# Minibinder mutations against a Selenomonas DUF1877 protein

A tryptophan, set in a helix at a site made mostly of loops, is the most distinctive residue on this surface of the target, a DUF1877 domain-containing protein from Selenomonas. The sequence shown may be one domain of the protein.

Target sequence: MIYGLLKFKGGKIMGMCANYYEISDEQFKEIESSLDVIYDFSERGEVNEADIDKMWDALHFLLTGESAMYRLEDNLLSNMVVGKTALDNKGILIGYTEPTRVKEIAKELDQVNFDDILKKFNMQECKEEELYPNIWDYEEETEEIMEDLTYSFDTLNKLYHSAAEHNHGVLVMID

Starting 78-residue minibinder: MSLRERIRSRIESSREAAREFGLLDILPPELFEAYQRELDESDDLESVRRTFGYYVMNPPGGKLPPEAYAEFKRLLKQ

This is the structural model for those sequences.
Amino acid sequence: MIYGLLKFKGGKIMGMCANYYEISDEQFKEIESSLDVIYDFSERGEVNEADIDKMWDALHFLLTGESAMYRLEDNLLSNMVVGKTALDNKGILIGYTEPTRVKEIAKELDQVNFDDILKKFNMQECKEEELYPNIWDYEEETEEIMEDLTYSFDTLNKLYHSAAEHNHGVLVMID
Amino acid sequence: MSLRERIRSRIESSREAAREFGLLDILPPELFEAYQRELDESDDLESVRRTFGYYVMNPPGGKLPPEAYAEFKRLLKQ
């Protein structure tokens, strides 16, 4: 309930949501010059997209043992959630993973048993780590949160495999 | 001691650490000033805390040396 309330406060989603874009090298060059170009690509249906809402911090922690605030450059699953390379853009957390690394991530995902990983999920641990969006006191929401984590993982798994097949990079924006 | 006051202290401590490590070229004073203003004006303190922490740990202009990384991580967990 409270998690769902955060999604609809003020008639729009409040807080920081993670959006992922499968992009070509040519598109990445344009985006580096002007971030707003991604909205044009999205509106014209020129990029595959994924949205995992506010689950990015918990998903990163569940997969890597660290909050998403602590990017692990050499960890393929950290790269998946927050990107390998941080990009300079005020007020927006932006990460990018080049096509070669995307293929490595897709290969790693084939070895991940997310059901087994999800057994380690713990609300109190998320609270102690102060993970965004700090909803971990609402024990009655635990099952819905676990479903959202599963959806988030499956969604990224599909996006990264699509990008690997197309020799594309992945841009993540958390804002 | 409120959450807002704790976040303010983290921003100030991080600014001082950036100066002491000689990292103001990739963590400029303007960054910390912008987050102090955002903190003063925002009702969404969790977003401010998380966004600030992310930029300090992941500066786009360069990598943190290991000793600075460790110190910032410690400061952000206070």

All structures, and every gain or loss in binding, are computed predictions that no experiment has checked. Each trial mutates the baseline, meaning the best design so far, and is compared with it. The starting design is the first baseline and has no reliably predicted placement on the target.

## Binder positions 77 and 50

Trial 1 makes K77Y in binder helix 4, and the variant underperforms the baseline in silico. Neither the lysine nor the tyrosine version settles into a dependable position, so there are no contacts to explain the decline. Lys77 stays.

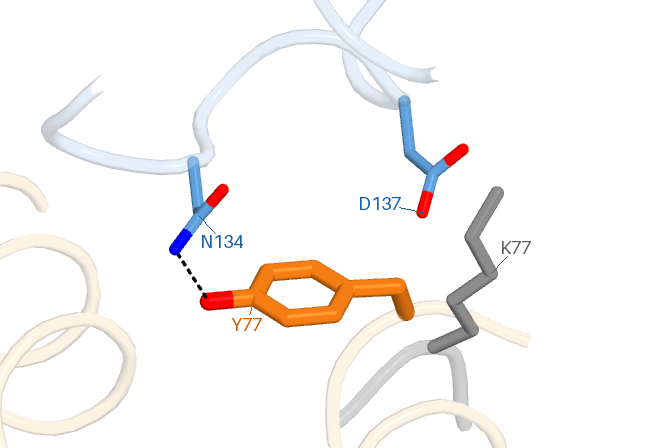
K77Y near target Asn134 and Asp137, with the old binder laid onto the new pose; in the close-ups, the old side chain is gray, the new one orange and target residues blue. Here and below, any dashes link polar atoms that lie close in one sampled model; only those that persist from model to model count as bonds in the text.

In trial 2, R50S in helix 3 outperforms the baseline by a wide margin in silico. The arginine design has no settled placement, whereas the new one docks with Ser50 grazing target Trp56, Met69 and Tyr132. These side chains are largely nonpolar, and burying a charge among them is costly. Because serine makes so little contact, the gain probably comes from removing the arginine. R50S enters the baseline.

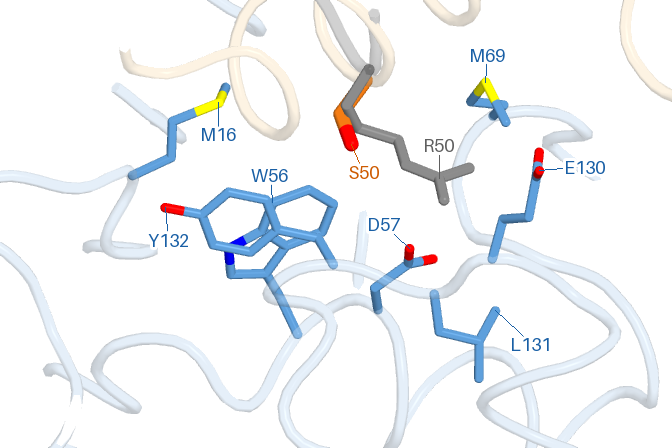
R50S with target Met16, Trp56, Met69 and Tyr132 among the surrounding residues.

## Helix 3 and the target's loops

Y55F, the helix 3 mutation of trial 3, performs on a par with the baseline in silico. Binder Tyr55 hydrogen-bonds to the backbone of target Asn89 and Gly91, while phenylalanine lacks the hydroxyl and keeps no lasting contact. Binder Tyr54 meanwhile gains a hydrogen bond to target Arg71. The lost bonds appear either dispensable or offset, and the baseline is unchanged.

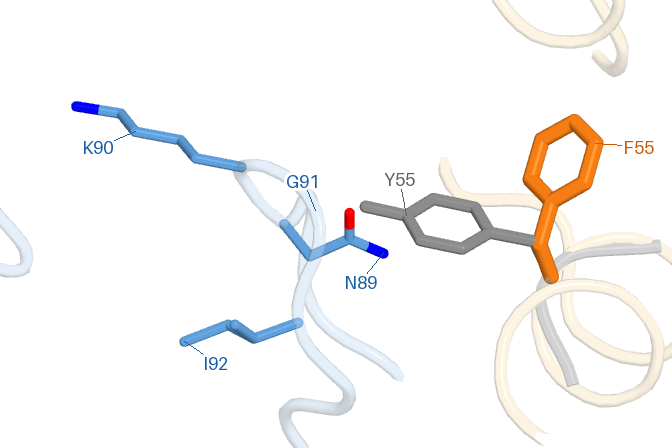
Y55F beside the target loop from Asn89 to Ile92.

Trial 4 combines T51S/M57E, both in helix 3, and underperforms severely in silico. In the baseline, binder Thr51 brushes target Met16 and Gly91, and binder Met57 rests against target Tyr70. The variant can no longer be placed reliably. Putting a carboxylate against an aromatic ring is a plausible cause, but the trial does not separate it from the loss of the threonine methyl group. Neither mutation is kept.

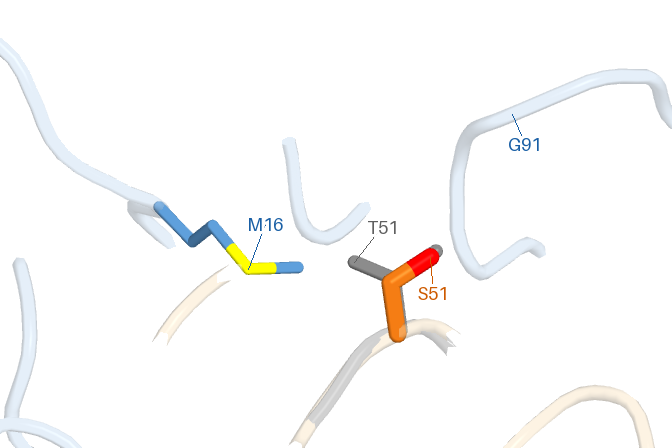
T51S near target Met16 and Gly91, with the variant laid onto the earlier design's pose.

With Y55F/K73I, trial 5 underperforms the baseline by a large margin in silico. The design loses its defined placement, and with it both the backbone hydrogen bonds of Tyr55 and the contacts of Lys73. That helix 4 lysine forms a salt bridge with target Glu66 and lies against target Tyr70. Y55F alone is neutral on this same baseline, which points to K73I or its combination with Y55F, presumably because isoleucine cannot pair with the glutamate. The pair is discarded.

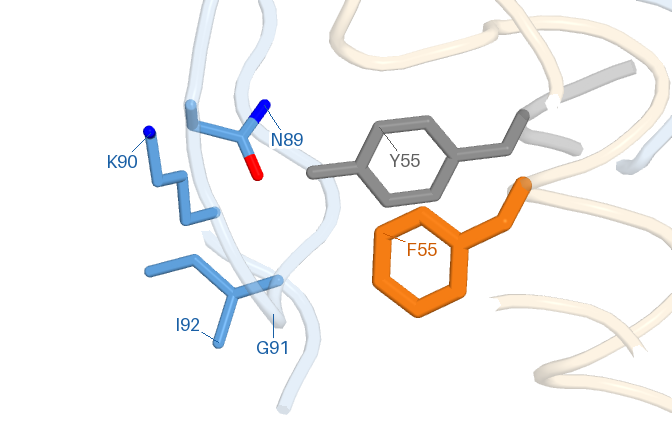
Y55F and target Asn89, Lys90, Gly91 and Ile92.

## Contacts near target Tyr132 and Met16

Trial 6 introduces A34E/E46D and outperforms the baseline in silico. In helix 2, Ala34 has no persistent contact, while Glu34 just reaches target Lys90, whose opposite charge may attract it. In helix 3, the shorter Asp46 still sits against target Tyr132 and Asn134 but loses the hydrogen bond that Glu46 makes to Asn134. These modest changes do not clearly explain the gain, and neither mutation can be credited alone. Both are carried forward.

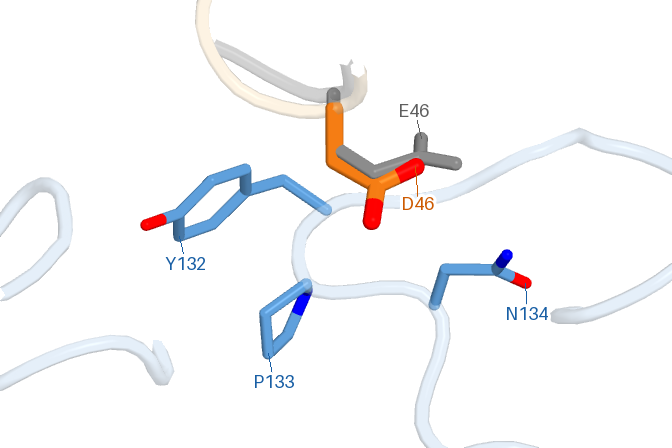
E46D next to target Tyr132, Pro133 and Asn134.

For T51A in trial 7, the in silico result is level with the baseline. Binder Thr51 only skims target Met16 and Gly91, and alanine makes similarly light contact with Met16 and Leu93. The threonine hydroxyl therefore seems to contribute little, which also makes M57E the likelier culprit in trial 4. Thr51 remains.

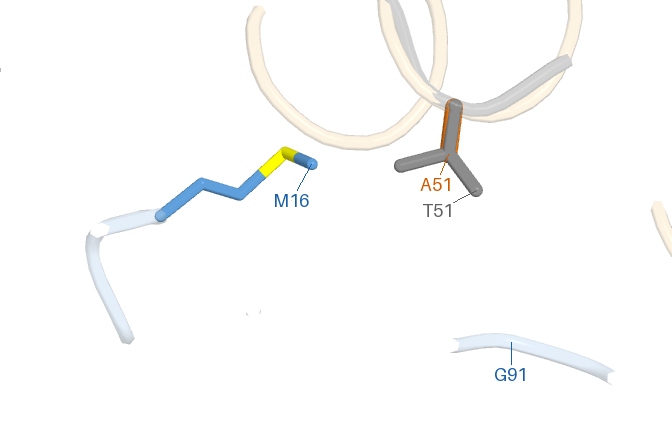
T51A with target Met16 and Gly91.

## The surface around target Tyr70

M57Y, tested in trial 8, substantially underperforms the baseline in silico. Binder Met57 lies against target Tyr70, and the tyrosine replacing it contacts both Met69 and Tyr70. Binder Asn58 gains a hydrogen bond to target Arg71, but binder Lys77 loses its contact with Tyr70. A rigid ring may crowd a surface that flexible methionine can share with helix 4. Met57 is retained.

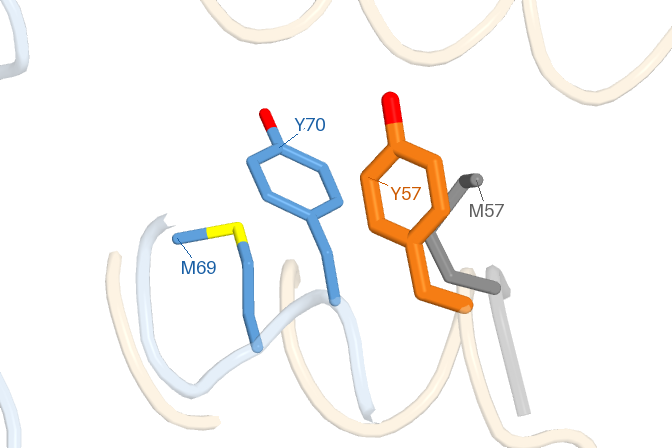
M57Y against target Met69 and Tyr70.

In trial 9, K73H underperforms in silico. Histidine preserves the lysine's contact with target Tyr70 but not its salt bridge to Glu66, and the hydrogen bond from binder Asn58 to target Arg71 appears again. Histidine is shorter and mostly uncharged at neutral pH, so the missing ion pair is the likely cause, consistent with the isoleucine variant in trial 5. The baseline keeps Lys73.

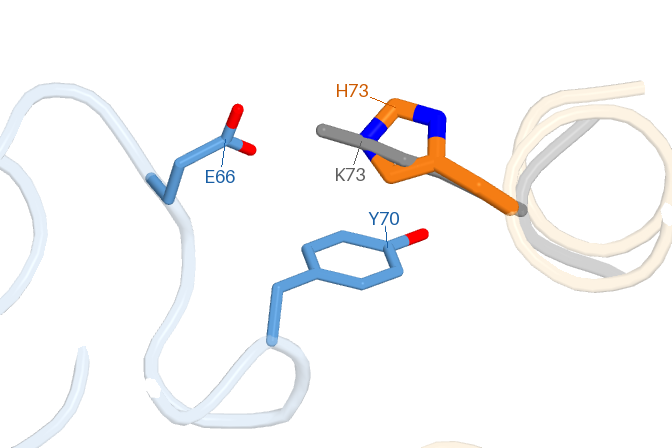
K73H with target Glu66 and Tyr70.

Trial 10 places L76K in helix 4, and the design heavily underperforms in silico. Binder Leu76 is only in glancing contact with target Tyr70 and Glu130. Lysine engages more closely, lying against Met69 and Tyr70 and hydrogen-bonding to the backbone of Glu129. However, binder Arg10 loses its salt bridge to Glu130, and binder Lys77 comes away from Tyr70. The lysine apparently makes its contacts at the expense of more useful ones, and it is not adopted.

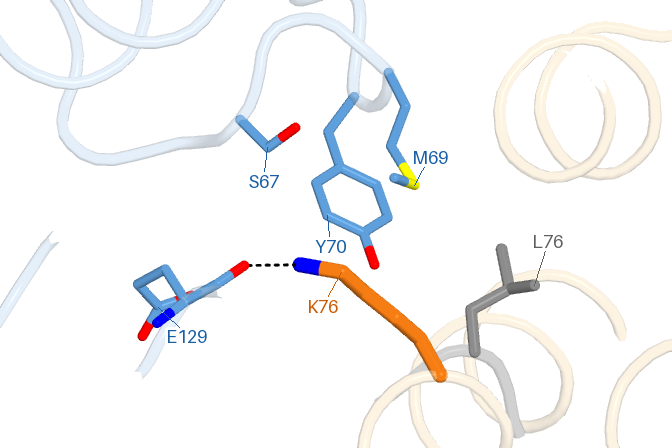
L76K among target Ser67, Met69, Tyr70 and Glu129.

## Along helix 3 and into the adjoining loop

Trial 11 returns to Y55F, now alongside Glu34 and Asp46, and matches the baseline in silico. Here binder Tyr55 hydrogen-bonds to the backbone of target Asn89 and Ile92 and also leans on Ile92. Phenylalanine holds none of these contacts, while binder Asn58 gains its hydrogen bond to target Arg71. That bond also appears in two underperforming variants, so it does not by itself signal improvement. Tyr55 stays.

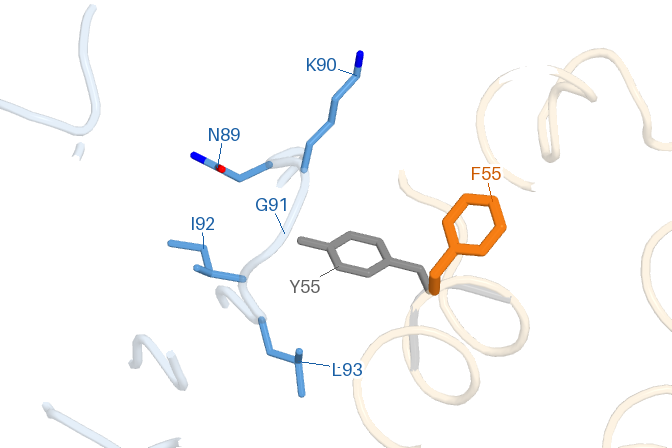
Y55F alongside target Asn89 through Leu93.

The mutation in trial 12 is S50F, which strongly outperforms the baseline in silico. Binder Ser50 only grazes target Trp56, Met69 and Tyr132, whereas phenylalanine nestles against Met16, Trp56, Ala68 and Met69. Binder Tyr55 also gains a hydrogen bond to the backbone of target Gly91. The ring appears to fill a hydrophobic pocket that serine leaves mostly empty. Since a large side chain fits, the trouble with the original arginine is probably its charge more than its size. Phe50 joins the baseline.

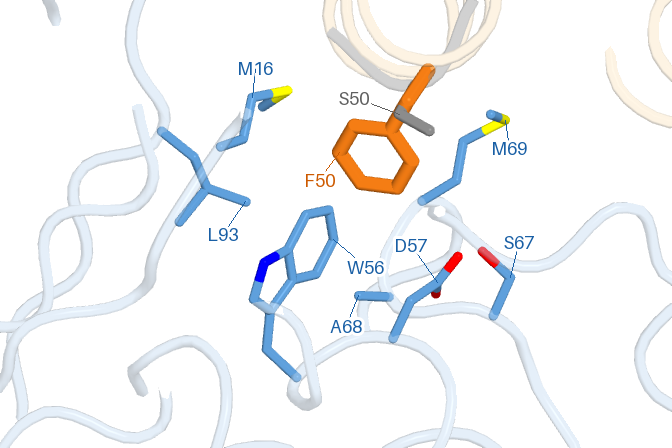
S50F with target Met16, Trp56, Ala68 and Met69 among the residues drawn.

Y55F/P60E in trial 13 neither outperforms nor underperforms the baseline appreciably in silico. Binder position 55 exchanges hydrogen bonds to the backbone of target Gly91 and Ile92 for close contact with Asp88, Gly91 and Ile92. In the loop after helix 3, Pro60 barely reaches target Asp88, while Glu60 lies against it, bringing like charges together. Binder Phe50 adds contact with target Asp57. Gains and losses may cancel, and neither mutation is carried forward.

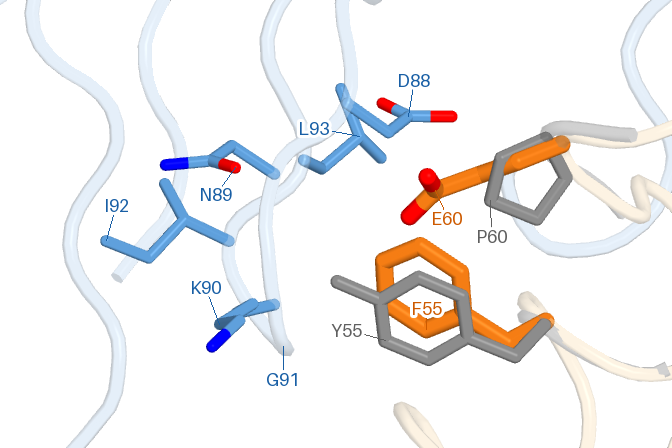
Y55F/P60E near target Asp88 through Leu93.

Trial 14, D46S, gives essentially the same in silico performance as the baseline. Binder Asp46 contacts target Tyr132 and Asn134, and serine contacts Tyr132 and Pro133. Binder Arg49 gains a salt bridge to target Glu130, and Phe50 reaches target Leu93. Tyr55 meets target Lys90 but loses its hydrogen bond to the Ile92 backbone. Position 46 seems not to need a negative charge, though Asp46 is kept.

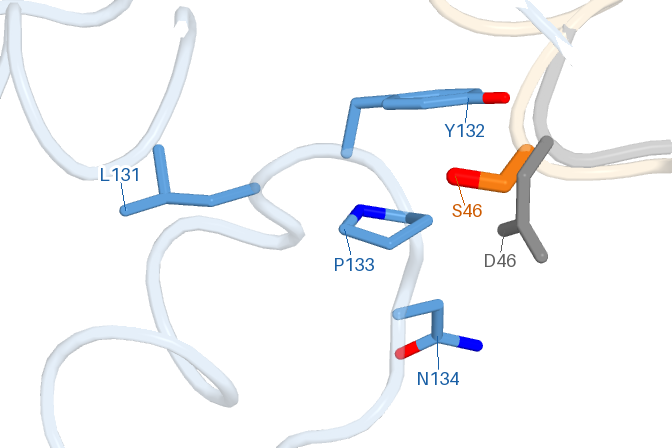
D46S beside target Leu131 through Asn134.

In trial 15, F50R/K73L underperforms the baseline sharply in silico. The complex is no longer reliably predicted. Gone are the fit of binder Phe50 against target Met16, Trp56, Ala68 and Met69, and the contacts of binder Lys73 with target Glu66 and Tyr70. Earlier results implicate both mutations, one restoring a charge at the pocket and the other removing an ion pair, but their shares cannot be separated. Both are rejected.

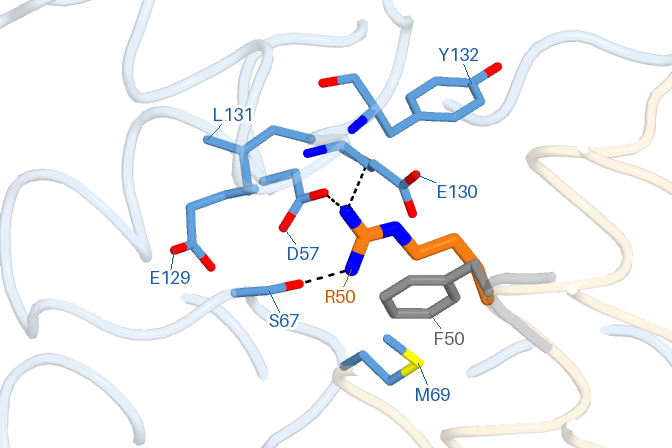
F50R with target Asp57, Ser67, Met69 and Glu129 through Tyr132.

## The interface as a whole

The best design is that of trial 12, which differs from the start by A34E/E46D/R50F. It far outperforms the starting design in silico, and its interface is confidently predicted.

Final sequence: MSLRERIRSRIESSREAAREFGLLDILPPELFEEYQRELDESDDLDSVRFTFGYYVMNPPGGKLPPEAYAEFKRLLKQ

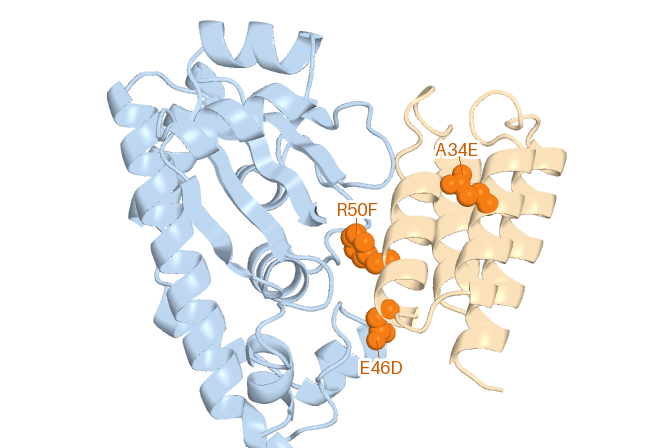
The whole final complex, with the target in pale blue, the binder in pale orange and the side chains that differ from the start as orange spheres.

Helix 3 forms the center of the modelled interface. Around Phe50, binder Ser47 and Thr51 cover target Met16, while Tyr54 lies against target Met69, Arg71 and Leu93 and hydrogen-bonds to Arg71. Binder Arg49 and Asn58 hydrogen-bond to the backbone of target Glu130 and Met69, respectively. Salt bridges surround this center, linking binder Arg6 and Arg10 to target Glu130, Lys63 to Glu73, Lys73 to Glu66, and Lys77 to Glu129.

Above all, the predictions favor a large nonpolar side chain at binder position 50, with phenylalanine the best tested, in the pocket formed by target Met16, Trp56, Ala68 and Met69. They also favor flexible side chains around target Tyr70: methionine at 57, lysine at 77, and a lysine at 73 that reaches Glu66. Elsewhere there is more latitude, since position 46 accepts serine, 51 alanine and 55 phenylalanine. The predictions argue against arginine at 50, losing the positive charge at 73, tyrosine or probably glutamate at 57, and lysine at 76. At the last two positions, added contacts coincide with poorer predicted binding when the existing contacts with target Tyr70 or Glu130 are disturbed.